# Fitting a helical minibinder to thiopurine S-methyltransferase

How do you cover a surface where greasy side chains, charged groups and exposed backbone lie side by side? Burying the first is generally rewarding, but stripping water from the others costs energy unless they find new partners. That is the problem our 94-residue minibinder faces on thiopurine S-methyltransferase from Crassostrea.

Here is the target: MLTRPGMRIFVPLCGKAVEMKWLLDHGHKVVGLEVAPVPCKAFFEENGIPYDVKDMAGIPGEKYESLDHNMIIYSCDFFRFTVDICGEFDGIWDSGGLNAMAVEDREAYIHVIRGLMGKGCINLTEFVNFDKSMTDEKSMTKEELEKAFGEGFTVEDVKKIEAPERFKSIGCDTLQLFAITKI

And here is our starting binder: MPRLLWSLFTAEEDLVRRVPGNPEAKERVEKLRRALQRLVEALDDPERVRPVIKEINQIMKEIRKRMRKNGISPSYLALFAPRLQKFRLARDLQ

Predicted complex (target, then binder):
């Protein structure tokens, strides 16, 4: 799905996720967004990627950019981020963003995401479903995603697996992956 | 240390930095830090792991409630959402 080289891929609420290094190594241009600056810096330094830091124009925040320009992390408020800052994307890797939103914040979150998706964009959204005894948080169904993204988007239920034993012992029940495509 | 627990600890310095100067807010974040430390100490004791994780989730929930009451953006609330180290499932599907 995110297999052709040269794609521009957005990673919302990215922290210092190792997936960004994997995407870079596969020839993609990667843009992350993370409100906390410590993981932004840690990503570049732990991966040995030379980078510059400068203030963002127009909204509070900092832009961390590799010297080769293939890796950017915006350290800013997700809900102030717009297509005017960085343009549209060919792909989105959402493994820690939507799932981390409280139910009441998800509509606004998806509104931001939709505005960043270029035509034909593939959004891979992952949910980690926890044992109900451990947390009140909810994932989303395919039907809920279809309703929330609305017309112009398709949702495919790509895969759902049982969590490995080591994760079940700490309350992780299943992992689920959706592919959301802008028509 | 299992990679699952690294995501719980990597934001510790950010948690301290992002907490307002309010003494009650600092105490809640320090309570979280101590609970995370107890989780590390319980890794070899499965019967203790689940109660400590539940305590951590409750502390994070309290932090999020206070942040929302004070008008703080959901971007910051998400720092305290229950998160576990993710599987490499999406990569394996590529």
């Amino acid at each position: 799905m995110l297999t052709r080289p040269g794609m521009r891929i957005f990673v919302p609420l990215c922290g210092k996720a190792v997936e960004m290094k994997w995407l870079l190594d596969h020839g993609h241009k990667v843009v992350g967004l993370e409100v906390a600056p410590v993981p932004c810096k840690a990503f570049f330094e732990e991966n040995g990627i030379p980078y510059d830091v400068k203030d963002m124009a127009g909204i509070p925040g900092e832009k961390y950019e590799s010297l080769d320009h293939n890796m950017i992390i915006y350290s800013c408020d997700f809900f102030r981020f717009t297509v005017d800052i960085c343009g549209e994307f060919d792909g989105i890797w959402d493994s820690g963003g939507l799932n981390a939103m409280a139910v009441e914040d998800r509509e606004a979150y998806i509104h931001v995401i939709r505005g960043l998706m270029g035509k034909g964009c593939i959004n891979l959204t992952e949910f980690v479903n926890f044992d109900k005894s451990m947390t009140d948080e909810k994932s989303m169904t395919k039907e809920e995603l279809e309703k929330a993204f609305g017309e112009g988007f398709t949702v495919e239920d790509v895969k759902k697996i049982e969590a490995p034993e080591r994760f079940k012992s700490i309350g992780c029940d299943t992992l689920q992956l959706f592919a959301i495509t802008k028509i | 240390m299992p990679r699952l627990l690294w995501s719980l600890f990597t934001a510790e310095e950010d948690l301290v930095r992002r907490v307002p100067g309010n003494p009650e807010a600092k105490e809640r974040v320090e309570k979280l830090r101590r609970a995370l430390q107890r989780l590390v100490e319980a890794l070899d004791d499965p019967e203790r792991v689940r109660p400590v994780i539940k305590e951590i989730n409750q502390i994070m929930k309290e932090i999020r409630k206070r942040m929302r009451k004070n008008g703080i953006s959901p971007s910051y609330l998400a720092l305290f959402a229950p998160r576990l180290q993710k599987f490499r499932l999406a990569r394996d599907l590529q």

Every structure and binding outcome here is predicted; none is measured.

## 1. W6Q/I53M/L79H

Now, when it comes to W6Q/I53M/L79H, predicted binding gets worse than at the start. Binder position 6, in helix 1, has no steady contact either way. In helix 3, M53 keeps target M134 but loses I170; in helix 4, H79 keeps target V35 but loses A36. The pose also shifts, and we cannot blame any single substitution. The starting design remains the current lead.

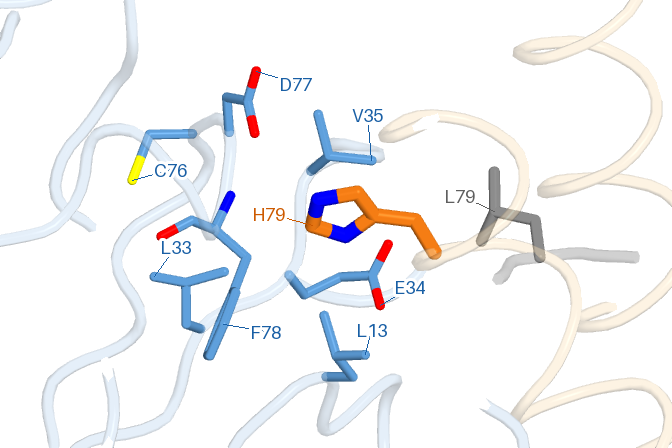
L79H near target E34, V35 and D77, with the old side chain gray, the new orange and target residues blue. Here and below, any dashes link polar atoms that lie close in one sampled model; the text counts only contacts that most of the models share.

## 2. L79H/P82H

Our model estimates that L79H/P82H boosts binding. The binder settles differently, with H79 hydrogen-bonding to target E34 while resting against V35 and A36. Where proline touched target E137, H82 lies against L13, G96 and A100 and hydrogen-bonds to the backbone of L13 and S95. Helix 4 plausibly seats better, though the credit belongs to the pair. This mutant becomes the current lead.

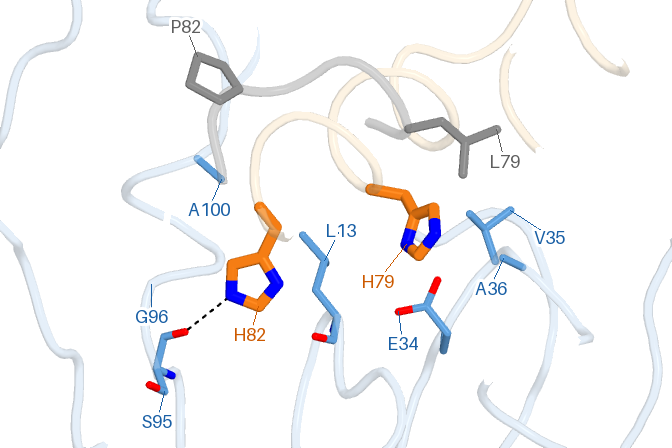
L79H/P82H among target L13, E34, V35 and S95, with the old binder laid onto the new pose.

## 3. F9I

Should the binder carry F9I, its predicted affinity holds about steady. Neither side chain at this helix 1 position makes lasting contact with the target, so we keep phenylalanine.

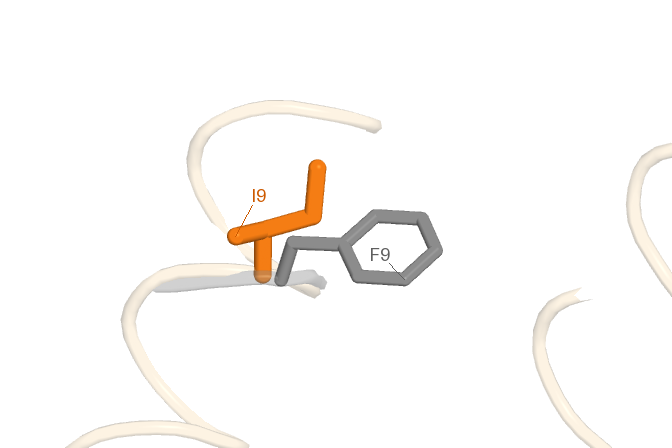
F9I, with no target residue near enough to draw.

## 4. Y76M/R83I/L93F

Consider Y76M/R83I/L93F. Relative to the current lead, computed affinity is sharply lowered. Along helix 4, M76 adds target A36 to its V35 contact, I83 gives up a glancing approach to target L13 and G15, and F93 reaches target F167 and L175. Meanwhile, helix 1 loses contacts with target K16 and A42. The local changes hardly explain so large a fall, and we drop the mutant.

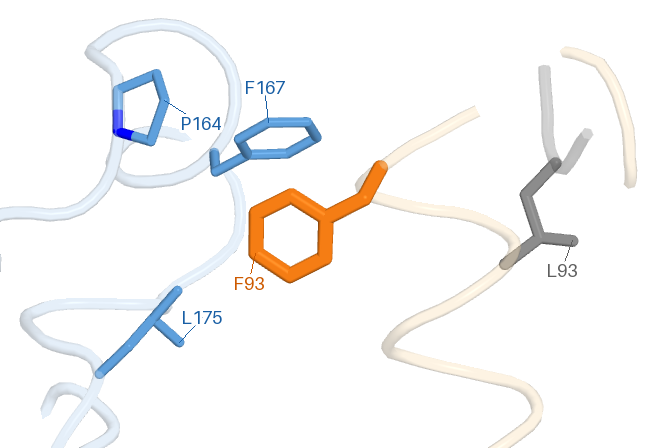
L93F beside target P164, F167 and L175, with the old binder laid onto the new pose.

## 5. W6F/K61E

Applied to this binder, W6F/K61E is predicted to be detrimental. In the current lead, W6 spans target K16, V38, P39 and A42; phenylalanine only grazes V38. In helix 3, K61E trades a salt bridge to target D136 for a negative charge near target E104. Repulsion is a plausible culprit, though it is not tested alone. We keep neither substitution.

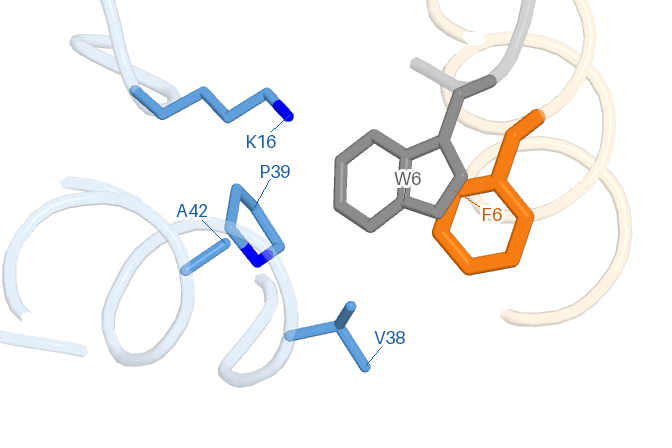
W6F beside target K16, V38, P39 and A42.

## 6. H82D

With H82D, modelled binding gets worse. Aspartate loses histidine's backbone hydrogen bonds and merely brushes target L13, G96 and A100. A short, charged side chain probably fills this largely nonpolar spot poorly and is costly to pull from water. Histidine stays.

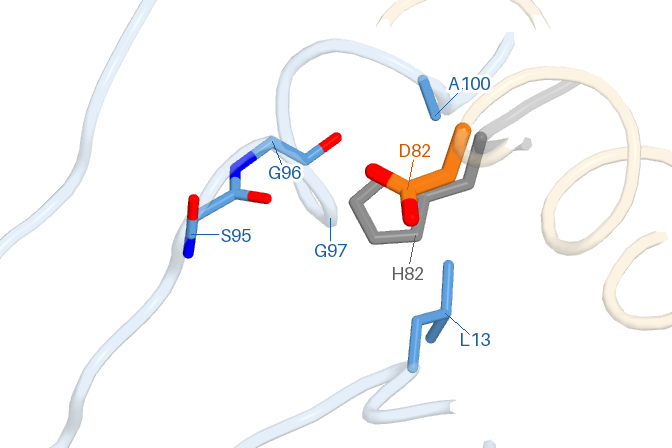
H82D among target L13, S95, G96 and A100.

## 7. R91D

Our model estimates that R91D leaves binding essentially unchanged. This helix 4 arginine leans on target F167 and has a backbone hydrogen bond with R166; aspartate instead forms a salt bridge with R166. It looks like an even trade, and the current lead stands.

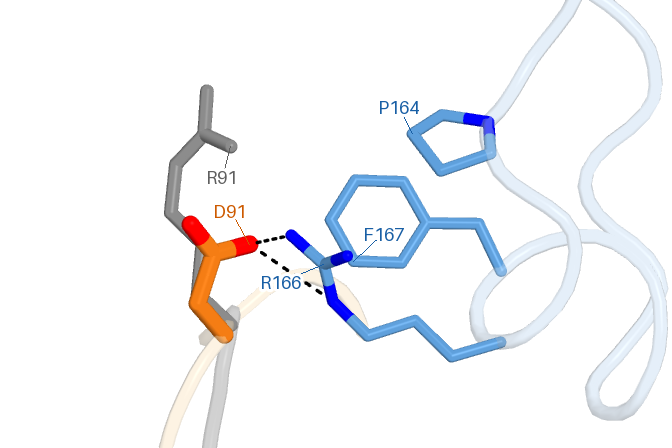
R91D near target P164, R166 and F167.

## 8. Y76W/Q85K/L93V

Should the binder carry Y76W/Q85K/L93V, its affinity is expected to fall. W76 adds target A36, and V93 meets target F167. Where Q85 hydrogen-bonds to target N99, lysine reaches that residue's backbone, touches F130 and pairs with E137. But binder D14 loses target A36, and binder K86 loses its bond to the target's S95 backbone. Perhaps the new contacts displace better ones. We discard all three substitutions.

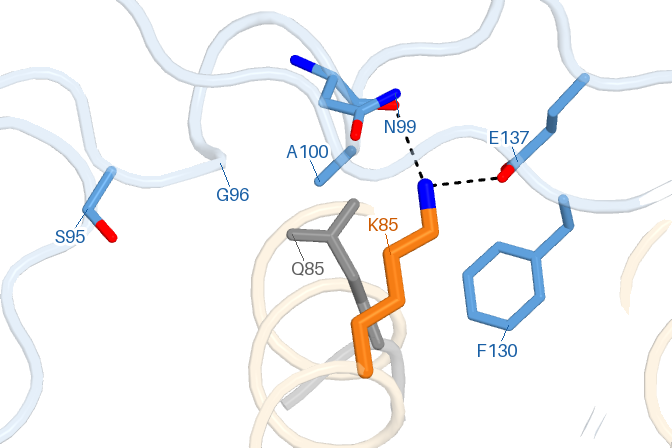
Q85K near target N99, F130 and E137.

## 9. W6Q

Consider W6Q alone. Predicted affinity is neither clearly raised nor lowered. Glutamine abandons tryptophan's contacts with target K16, V38, P39 and A42, and binder R3 and T10 lose contacts too. This helix 1 patch therefore seems dispensable, which points toward K61E as the trouble in mutant 5. With nothing gained, W6 stays.

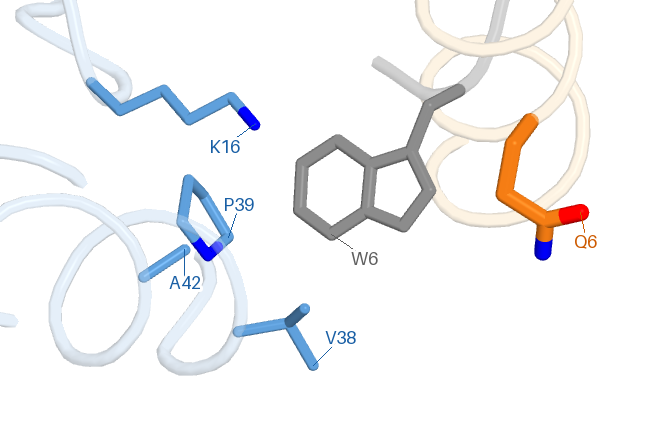
W6Q beside target K16, V38, P39 and A42.

## 10. A78V/R88E

Applied to the current lead, A78V/R88E is predicted to be severely detrimental. In helix 4, valine adds target L13 and F79 to alanine's M101 contact. E88 loses arginine's salt bridge to target E137 and most of its contact with F130, while binder R68 and P74 lose interactions with target D105. Charge reversal, crowding or both could be responsible. Neither substitution goes forward.

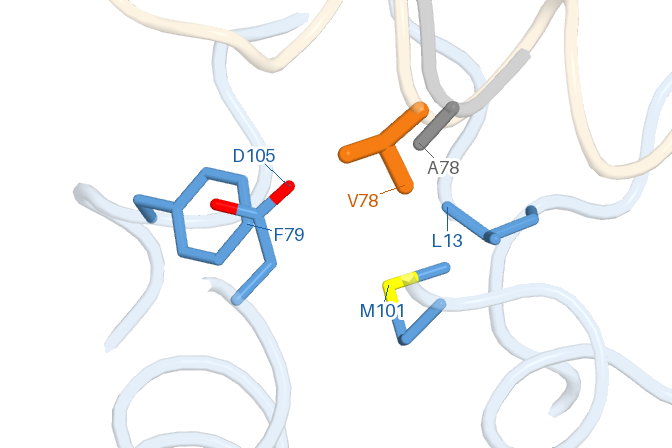
A78V among target L13, F79, M101 and D105.

## 11. R18E/K86M

When it comes to R18E/K86M, computed binding gets far worse. R18, in helix 1, only skims target V35 and P37, and glutamate makes no steady contact. K86, in helix 4, hydrogen-bonds to the side chain and backbone of target S95, which methionine's side chain cannot mimic. That is the likelier cause, although helix 1 contacts also slip. We keep the current lead.

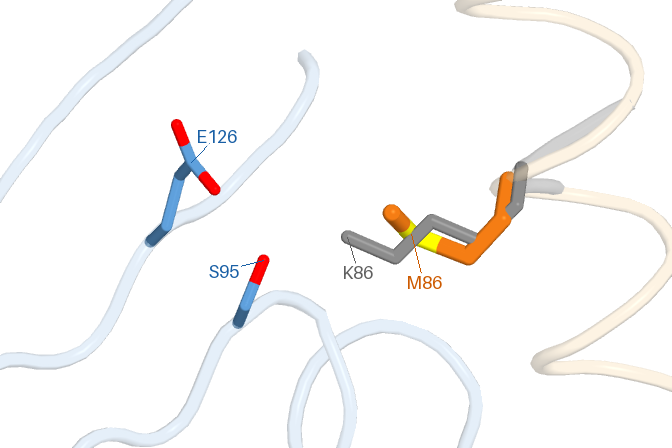
K86M beside target S95 and E126.

## 12. H82I

Our model estimates that H82I makes little difference to binding. Isoleucine forfeits the hydrogen bonds to the target backbone but still nestles against L13 and G96. Set beside the aspartate result, this suggests that uncharged bulk matters more here than those bonds. We retain histidine.

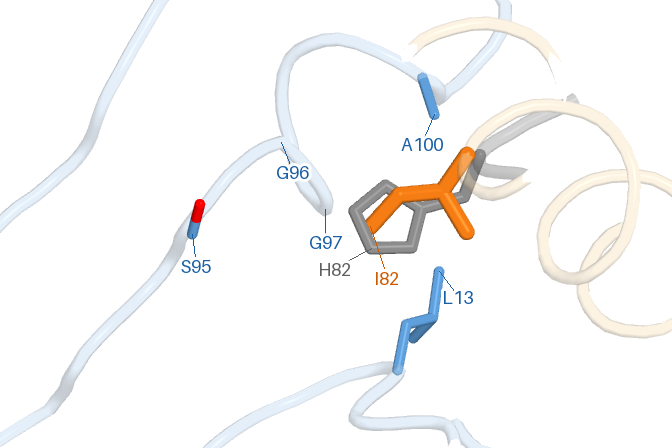
H82I among target L13, S95, G96 and A100.

## 13. Q85N

Should the binder carry Q85N, its predicted affinity rises. One methylene shorter, the amide gives up its hydrogen bond to target N99 and lies against F130. It may simply fit better; touching F130 cannot be the whole story, since lysine does that too. This becomes the current lead.

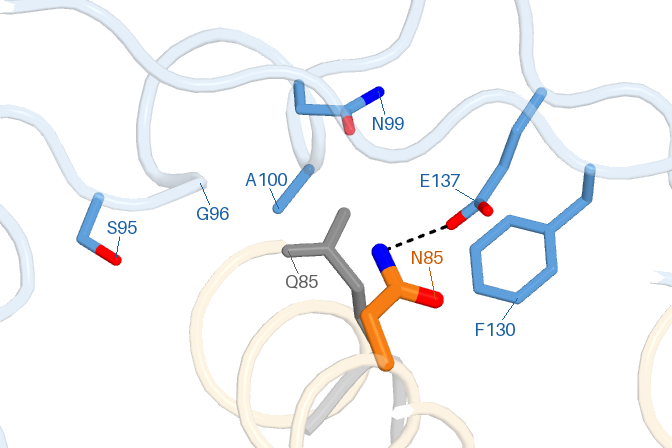
Q85N near target N99, F130 and E137.

## 14. V49F/R50N/S73M

Consider V49F/R50N/S73M. Modelled affinity is greatly lowered. In helix 3, F49 loses valine's contact with target I170. N50 still touches target M134, but loses the D131 salt bridge and bonds to the backbone of S169 instead of K168. In the binder's loop, M73 exchanges serine's hydrogen bond to target D77 for contact with F79. Lost polar pairings probably contribute, and we set this mutant aside.

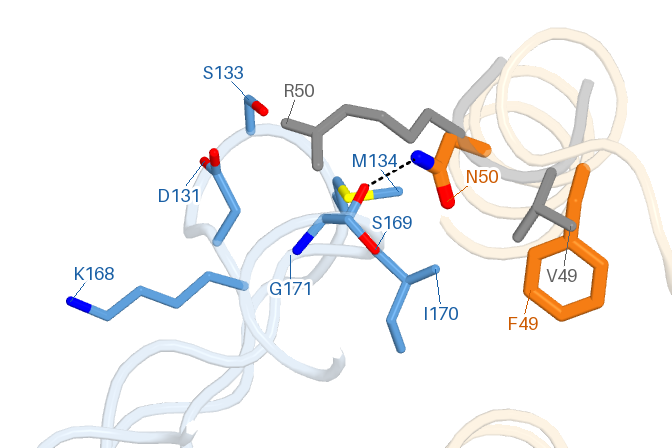
V49F/R50N near target D131, M134, S169 and I170.

## 15. R50F/S75D/N85E

Applied to this binder, R50F/S75D/N85E is predicted to be very damaging to binding. No reliable arrangement emerges, so we can reason only from the old contacts. Phenylalanine cannot reproduce R50's salt bridge to target D131, D75 puts an acid where serine bonds to target D77, and E85 brings charge where asparagine meets target F130. The current lead stands.

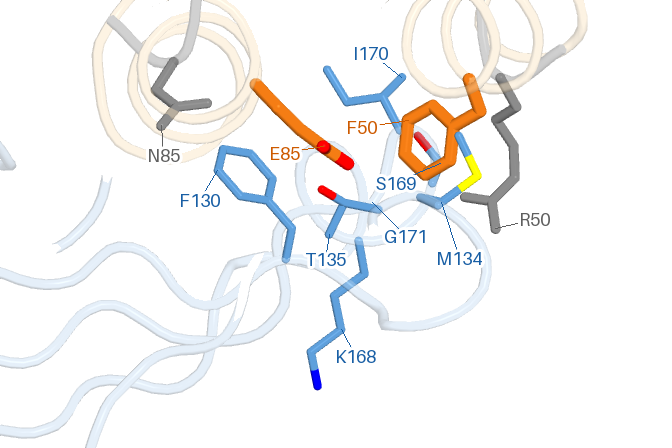
R50F/N85E near target F130, M134 and K168, with the mutant laid onto the earlier design's pose.

## 16. R3P/I53M/D92W

Now, when it comes to R3P/I53M/D92W, predicted binding gets better. In helix 1, P3 surrenders arginine's contacts with target K16 and E46, while M53, like isoleucine, touches target M134. Near the end of helix 4, D92 contacts target R166, F167 and I170; tryptophan instead spreads across I161 through P164, F167, T174 and L175. Covering that largely hydrophobic patch is an attractive explanation, but no mutant isolates it. All three substitutions go forward.

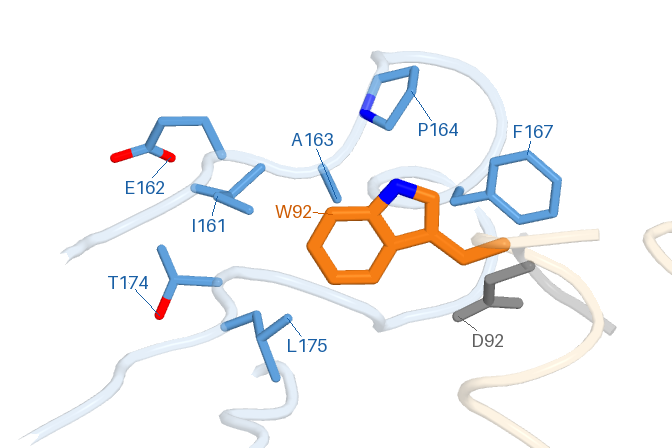
D92W against target I161, P164, F167 and L175.

## What this target wants

Our best design carries R3P/I53M/L79H/H82 in place of proline, together with Q85N/D92W, and is predicted to bind far better than the start, with a confidently modelled interface.

Here is its sequence: MPPLLWSLFTAEEDLVRRVPGNPEAKERVEKLRRALQRLVEALDDPERVRPVMKEINQIMKEIRKRMRKNGISPSYLAHFAHRLNKFRLARWLQ

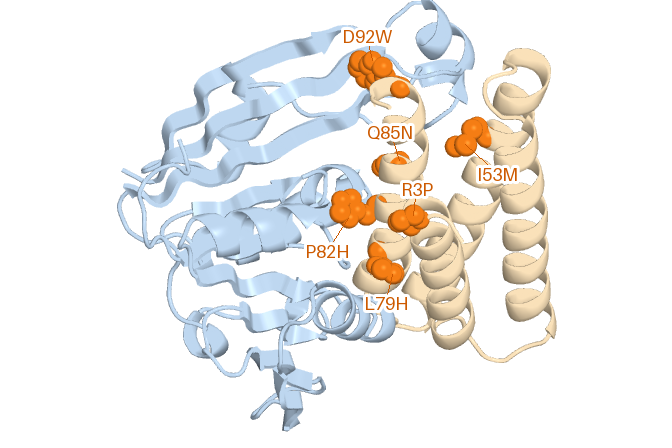
The final complex, with the target pale blue, the binder pale orange and side chains that differ from the start as orange spheres.

The predictions favor an interface carried by binder helices 3 and 4, with helix 1 more forgiving. Single substitutions support uncharged bulk at binder position 82, against target L13 and G96, and a short amide at 85, beside target F130. Combined substitutions suggest histidine at 79, bonding to target E34, and a broad aromatic at 92, over target F167 and L175.

Around these, again on evidence from combined changes, the predictions favor keeping binder R50, K61 and R88 positive near the target's acids, K86 bonded to target S95, and small hydroxyl side chains at 73 and 75 facing target D77. They argue against acids at binder positions 61, 75, 82 and 88, and against buying extra packing at the price of established polar partners.